Interviewer: The starting design is an antibody Fv against a bacterial protein annotated as "Bacteriocin-protection, YdeI or OmpD-Associated".

Target: MPADLAGALALDPATAELWRGLTPLGRNEFVCWVEDAKKPETRQRRIRRTEEEMHEGKRRPCCWPGCKHRERTGR

Starting design: VH: QVQLQESGGGLVNLGGSMTLSCVASGFTFNRARMSWVRQTPEKTLELVAAIRASGRDKYYPDTLKGRVTISRDNAKKTLYLQMSSLNFEDTALYYCARRDYGRPPGFYWGQGTTVTVSS VL: DIELTQSPPSLPVSLGDQVSISCRSSQSLEDDYGDLDLHWYLQKPGQSPKLVIYKASNRASGVPDRFSGSGSGTDFTLKISRVAAEDLGLYFCSQSMHEPTTFGSGTKLEIK

The predicted pose of the binder on its target:
């Protein structure tokens, strides 16, 4: 758990509760997505997006065609 | 109970501009992903724009880029759609919608506001 | 964008009939959890769309058990056993797998 992500999640009790409600796999995928960012601006955007997407009801980060980090084989 | 009330529709001239508004209640607006979805006279549903909770991340279809702007005022719990260079294809019923990806996923729809583009 | 092809576009019925509506996706709608991110809406005349079936086969709250959904990857079916008057209207499929959200072209269920 990176300290900047942990700090952002802790600022809001509702966000922290959503995070605790994820599976270990879902949490690891968000952590990996944040850590995959090469630029600090991208990293901060992904931290913000983690909070936003959880509040939208998503349980893992998006998997778009350019995201090489979290591509699953579909099983 | 989620409530969404659209306003600002009506008759508009070809090439004109207008702004639609949507006042929200019954949910935490500043955490919600919001969208405008329109239904054409042929009953086709099309996403017009979407915006994430902070207002920083917005989406537009390629065919609407440059003449449509979504925005939000989280303090007023209000969603906006600005449209310019209106053409006849923009005639539709415009729904304000909350987008949810949970269980169940889907849209919470307003009542809609009608935009009619005339010459 | 993901294309959703619905068929038929119109489905005239008698009350009590069993009917099926098809939705075909241009790409797989199976997510990483094994869920099928295809949903069905009913729009009754003068109303906004309402969710009927989500994630291919789950009935939304308050939806009668005469509604069922099935499918795999790219091919999905909504079935209604014993069509009632309250089931008439316009049915849409919609996908939530890929941005942007897209909708099928609609199927109008109406009395013969």
């Amino acid at each position: 758990m990176p300290a900047d992500l942990a700090g952002a999640l802790a600022l809001d009790p509702a966000t922290a509760e959503l995070w605790r409600g994820l599976t270990p796999l879902g949490r690891n995928e968000f952590v990996c997505w944040v850590e995959d960012a090469k630029k600090p601006e991208t990293r901060q955007r992904r931290i913000r997006r983690t909070e936003e997407e959880m509040h939208e009801g998503k349980r893992r980060p998006c998997c778009w065609p350019g995201c090489k980090h979290r591509e699953r084989t579909g099983r | 109970q989620v409530q969404l009330q659209e306003s600002g529709g009506g008759l508009v001239n070809l090439g004109g501009s207008m702004t639609l508004s949507c006042v929200a209640s019954g949910f935490t607006f500043n955490r919600a992903r919001m969208s405008w979805v329109r239904q054409t006279p042929e009953k086709t549903l099309e996403l017009v724009a979407a915006i994430r909770a902070s207002g920083r991340d917005k989406y537009y279809p390629d065919t609407l880029k440059g003449r449509v702007t979504i925005s939000r005022d989280n303090a007023k719990k209000t969603l906006y759609l600005q449209m310019s260079s209106l053409n006849f294809e923009d005639t539709a019923l415009y729904y304000c919608a909350r987008r949810d990806y949970g269980r169940p996923p889907g849209f919470y729809w307003g009542q809609g506001t009608t935009v009619t583009v005339s010459s | 964008d993901i294309e959703l092809t619905q068929s038929p576009p119109s489905l005239p019925v008698s009350l009590g009939d069993q009917v099926s509506i098809s939705c075909r996706s241009s790409q797989s709608l199976e997510d990483d959890y094994g869920d099928l991110d295809l949903h069905w809406y009913l729009q009754k005349p003068g109303q906004s769309p309402k969710l009927v079936i989500y994630k291919a086969s789950n009935r939304a709250s308050g939806v009668p058990d005469r509604f069922s959904g099935s499918g795999s990857g790219t091919d999905f079916t909504l079935k209604i056993s014993r069509v009632a008057a309250e089931d008439l209207g316009l049915y849409f499929c919609s996908q939530s797998m890929h941005e942007p959200t897209t909708f099928g072209s609609g199927t109008k269920l109406e009395i013969k």

How does it sit?

Designer: Every structure and binding outcome here is computed rather than measured. H: and L: mark the binder's heavy and light chains, target residues have no prefix, and numbering is sequential along each chain.

H:R31 forms salt bridges with D12 and E51, H:R33 with E56, H:R52 with E53 and E56, and H:D57 with R48. H:S54 hydrogen-bonds to E52, H:Y101 pairs backbone to backbone with E56, and L:Y33 rests against R60.

Interviewer: Is the effect of H:R56Q on affinity positive, negative, or null?

Designer: Positive, as predicted, so this mutant becomes the incumbent. The arginine lies against R48, putting positive charges together. Glutamine keeps the contact and presumably relieves the repulsion.

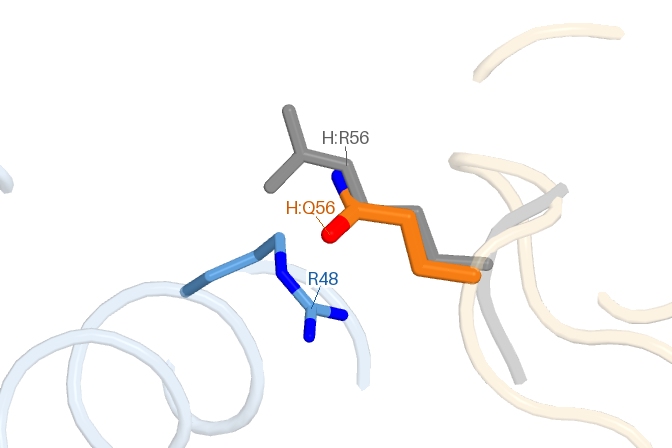
H:R56Q beside R48, with the old side chain gray, the new one orange and target residues blue. Dashes in these pictures mark polar contacts in a single prediction; a bond that most other predictions lack is treated as absent in the text.

Interviewer: Would H:P105Y make the binder better?

Designer: Probably not; it looks worse. Neither residue touches the target consistently, so contacts don't explain it. Proline may help shape the loop.

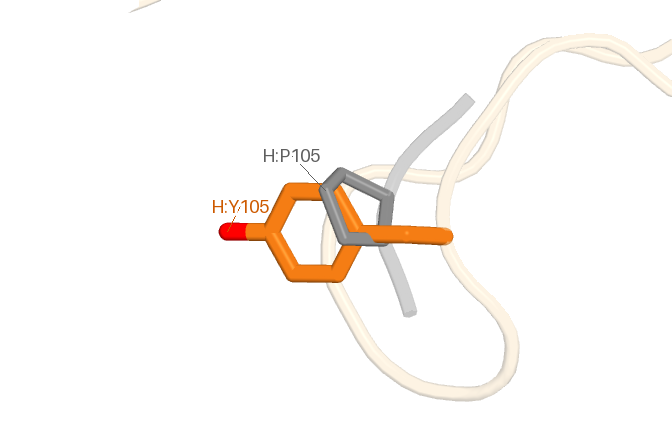
H:P105Y, with no target residue near enough to draw.

Interviewer: Does H:S54D strengthen the binder's hold?

Designer: No, predicted binding gets far weaker. Serine hydrogen-bonds to R48 and E52 in the incumbent, while the mutant cannot be placed reliably. Aspartate lacks the hydroxyl donor and probably repels E52.

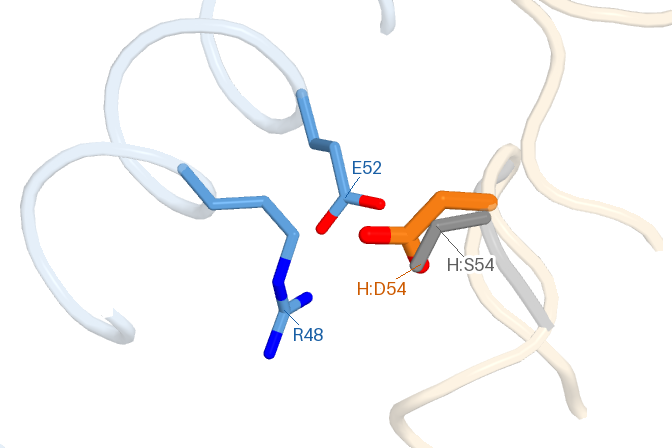
H:S54D laid onto the incumbent's pose, near R48 and E52.

Interviewer: What is the effect on affinity of H:R33N, H:D57F and L:D35E together?

Designer: Strongly negative in the prediction, with no dependable binding mode. The replacements remove the charges that link H:R33 to E56 and H:D57 to R48, whereas L:D35 has no stable contact. The lost salt bridges are plausible causes, but neither is isolated.

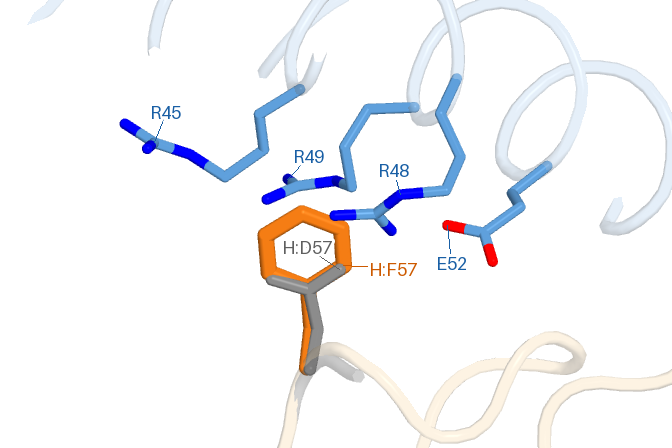
H:D57F laid onto the incumbent's pose, among R45, R48, R49 and E52.

Interviewer: Would H:R33I, H:S54D and H:Q56W make a better binder?

Designer: Probably not; it looks far worse, and its placement is uncertain. Isoleucine cannot form the salt bridge to E56, and tryptophan adds bulk where glutamine meets R48. But H:S54D is very damaging alone, so we learn little about the other two.

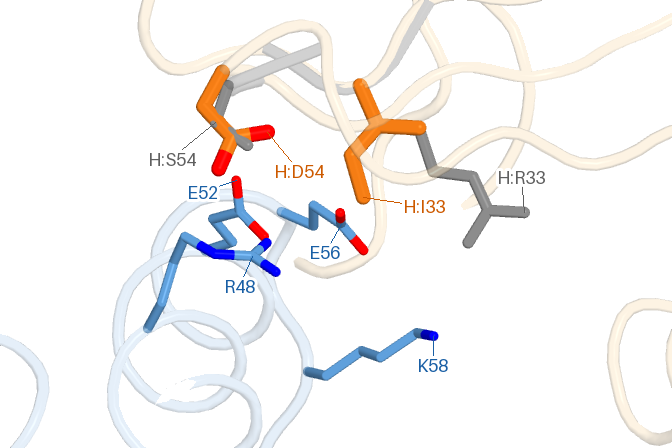
H:S54D and H:R33I laid onto the incumbent's pose, with R48, E52, E56 and K58.

Interviewer: Does L:Y33H tighten the grip?

Designer: No, modelled binding stays roughly where it was, and the incumbent stands. Histidine keeps tyrosine's contact with R60 and adds a hydrogen bond, but H:R52 loses its salt bridge to E53. The changes may cancel.

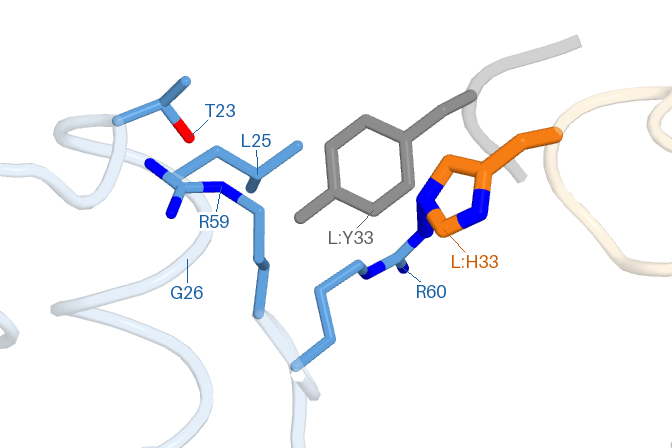
L:Y33H with T23, L25, G26, R59 and R60.

Interviewer: Is H:A53T positive, negative, or null for affinity?

Designer: Predicted to be sharply negative. Alanine just grazes E52, and with threonine no trustworthy arrangement emerges. A branched side chain may crowd the loop between H:R52 and H:S54, which both engage the target.

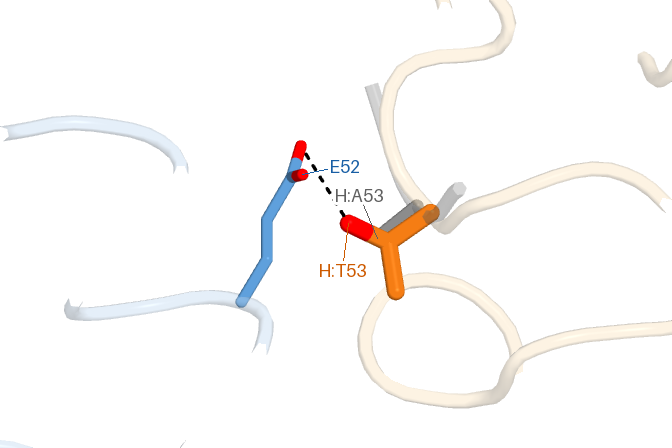
H:A53T next to E52.

Interviewer: Would H:D100S with L:Y33K improve the binder?

Designer: Probably, yes, and both carry forward. Aspartate skims E56 and G57, serine only E56, and lysine touches R60 more lightly than tyrosine. The binder shifts, losing the H:R52 bridge to E53, so contacts don't readily explain the gain. Removing negative charge near E56 might help, but neither replacement is tested alone.

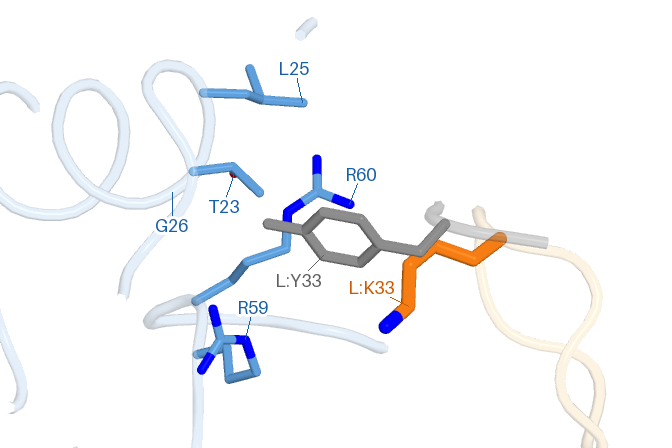
L:Y33K with T23, L25, G26, R59 and R60.

Interviewer: Does H:G102F strengthen binding?

Designer: No, computed binding gets much weaker. Glycine lightly brushes E56 and G57, while phenylalanine lies against L18, H55 and G57. The H:R52 bridge to E53 even returns. Yet the binder moves, so fitting the ring may cost more than these contacts repay.

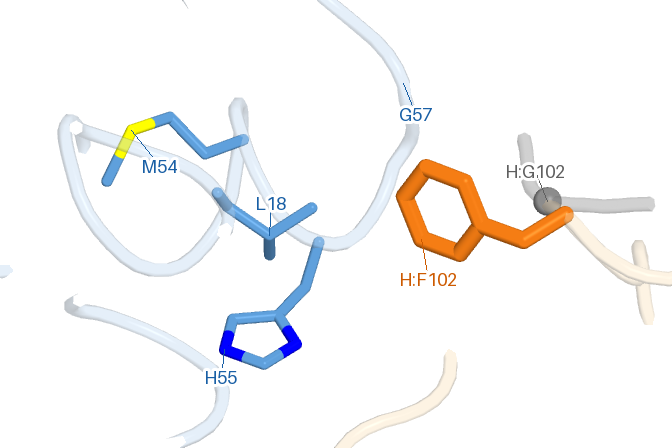
H:G102F near L18, M54, H55 and G57, with the old binder laid onto the new pose.

Interviewer: Which way does H:Y101L move affinity, if at all?

Designer: The predicted effect is strongly negative. Leucine retains the backbone hydrogen bond to E56 and contact with E56 and K58, but loses G57. That small difference hardly explains the drop; perhaps the flat ring fits this surface better.

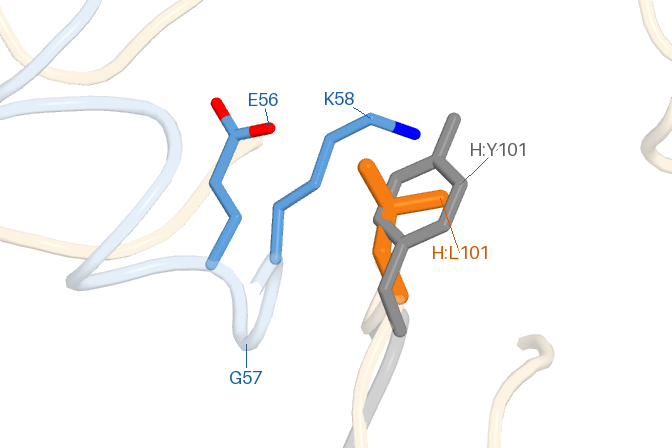
H:Y101L with E56, G57 and K58.

Interviewer: Would H:Q56K, H:G102S and L:M97L make it better?

Designer: Probably not; it looks worse. Lysine returns a positive charge to R48's side, serine settles against G57, and leucine loses methionine's contact with W64 and P65. Renewed repulsion would fit the H:R56Q result, though the three effects cannot be separated.

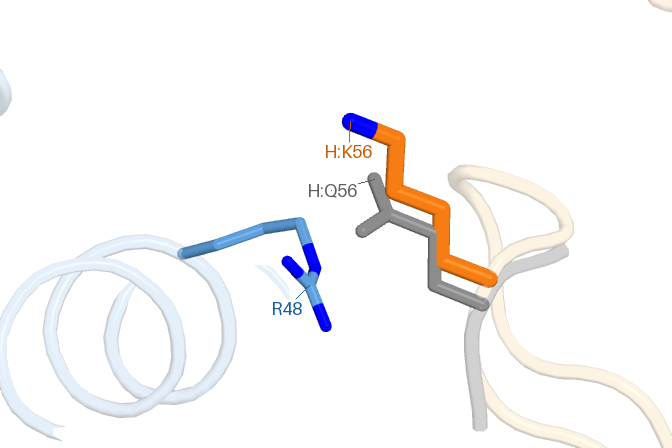
H:Q56K beside R48.

Interviewer: Does pairing H:G102F with L:M97L strengthen the hold?

Designer: No, binding is expected to be far weaker. The ring again reaches L18, H55 and G57, while leucine gives up W64 and P65. The binder repositions and H:Y101 loses its backbone bond to E56, which may outweigh a new salt bridge from H:D57 to R49.

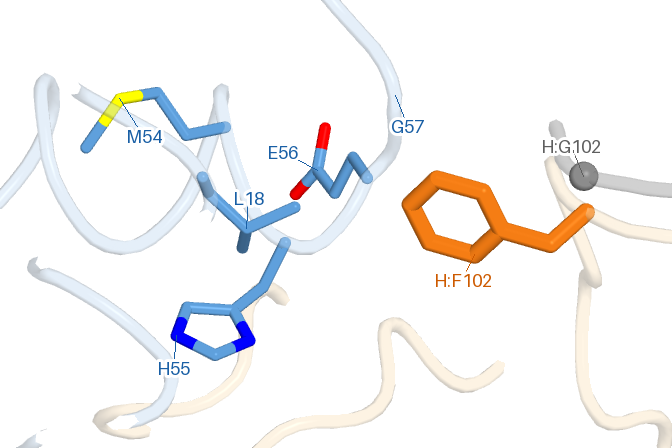
H:G102F near L18, H55, E56 and G57, with the old binder laid onto the new pose.

Interviewer: Are L:K33Y, L:M97L and L:H98E together positive, negative, or null?

Designer: Negative for predicted affinity. In a shifted pose, tyrosine meets R59, whereas lysine brushes R60. Leucine loses W64 and P65, and glutamate trades histidine's contact with W64 for a faint one with R72. Less packing around W64 is a possible cause.

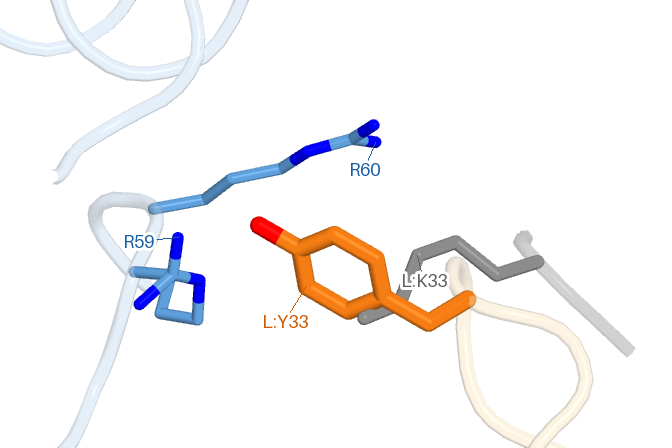
L:K33Y with R59 and R60.

Interviewer: Would H:R31K plus H:S54N be an improvement?

Designer: Probably not; it looks far worse, with no convincing placement. H:R31 bridges to D12 and E51, and H:S54 hydrogen-bonds to E52. Lysine keeps the charge and asparagine the polarity, so exact geometry seems to matter at one or both positions.

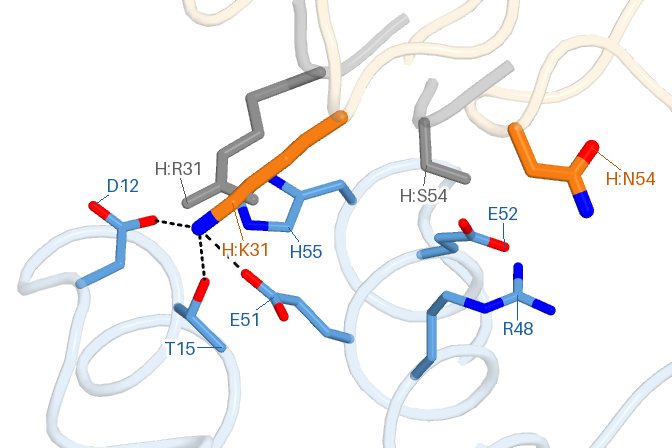
H:R31K and H:S54N with D12, T15, R48, E51, E52 and H55.

Interviewer: Do H:G102F, L:D35E and L:P100L strengthen binding?

Designer: Yes, predicted binding strengthens, and this mutant becomes the incumbent. Phenylalanine covers L18, H55, E56 and G57, well beyond glycine's reach, while H:R52 gains contact with E52 and regains its bridge to E53. Neither light-chain position has a lasting target contact before or after. Since H:G102F alone fares badly, one or both may help the loops accommodate the ring.

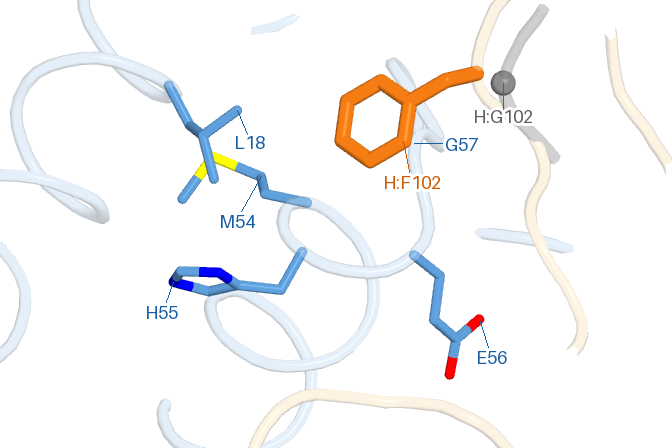
H:G102F with L18, M54, H55, E56 and G57.

Interviewer: Is the effect of L:K33Q positive, negative, or null?

Designer: Strongly negative for computed affinity, so lysine stays. It sits near R59, and removing that like charge might seem helpful, yet the mutant has no reliable placement. The contacts don't explain this.

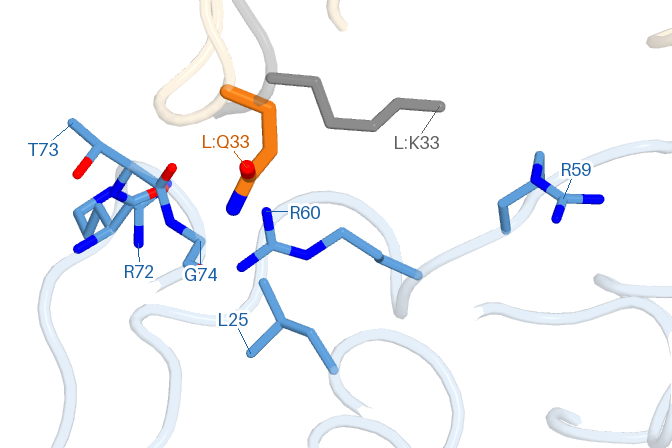
L:K33Q laid onto the incumbent's pose, near L25, R59, R60 and R72.

Interviewer: Which design comes out best overall?

Designer: The one carrying H:R56Q, H:D100S, H:G102F, L:Y33K, L:D35E and L:P100L. It is predicted to be far better than the start, with moderate confidence in its interface.

Its sequence: VH: QVQLQESGGGLVNLGGSMTLSCVASGFTFNRARMSWVRQTPEKTLELVAAIRASGQDKYYPDTLKGRVTISRDNAKKTLYLQMSSLNFEDTALYYCARRSYFRPPGFYWGQGTTVTVSS VL: DIELTQSPPSLPVSLGDQVSISCRSSQSLEDDKGELDLHWYLQKPGQSPKLVIYKASNRASGVPDRFSGSGSGTDFTLKISRVAAEDLGLYFCSQSMHELTTFGSGTKLEIK

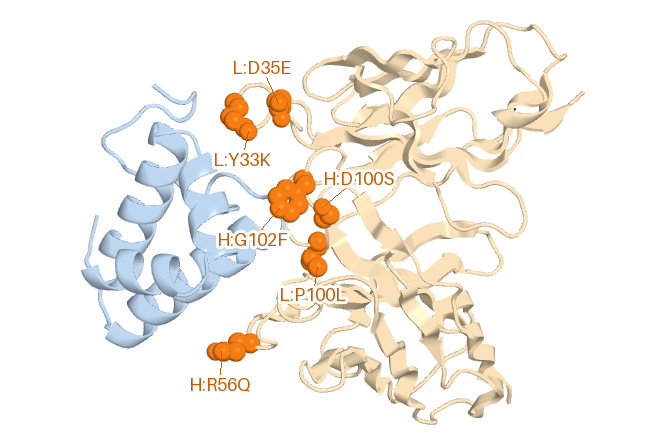
The final complex, with the target pale blue, the binder pale orange and side chains that differ from the start as orange spheres.

Interviewer: What does this target want from a binder?

Designer: The predictions favor matching its mixed charges: H:R31 against D12, H:R33 against E56, H:R52 against E53 and E56, and H:D57 against R48, with neutral H:Q56 alongside. In the final model, the acidic L:D32 and L:E99 also pair with R60 and K58.

They favor small residues at H:A53 and H:S54, the latter offering a hydroxyl to E52, and an aromatic H:Y101 over E56 to K58. H:F102 against L18 and H55 is favored only in the mutant that also has L:E35 and L:L100. L:K33 and H:P105 are worth keeping, for unclear reasons.

They disfavor positive charge at H:56, an acid at H:54, extra bulk at H:53, and combinations that strip the heavy chain's salt bridges.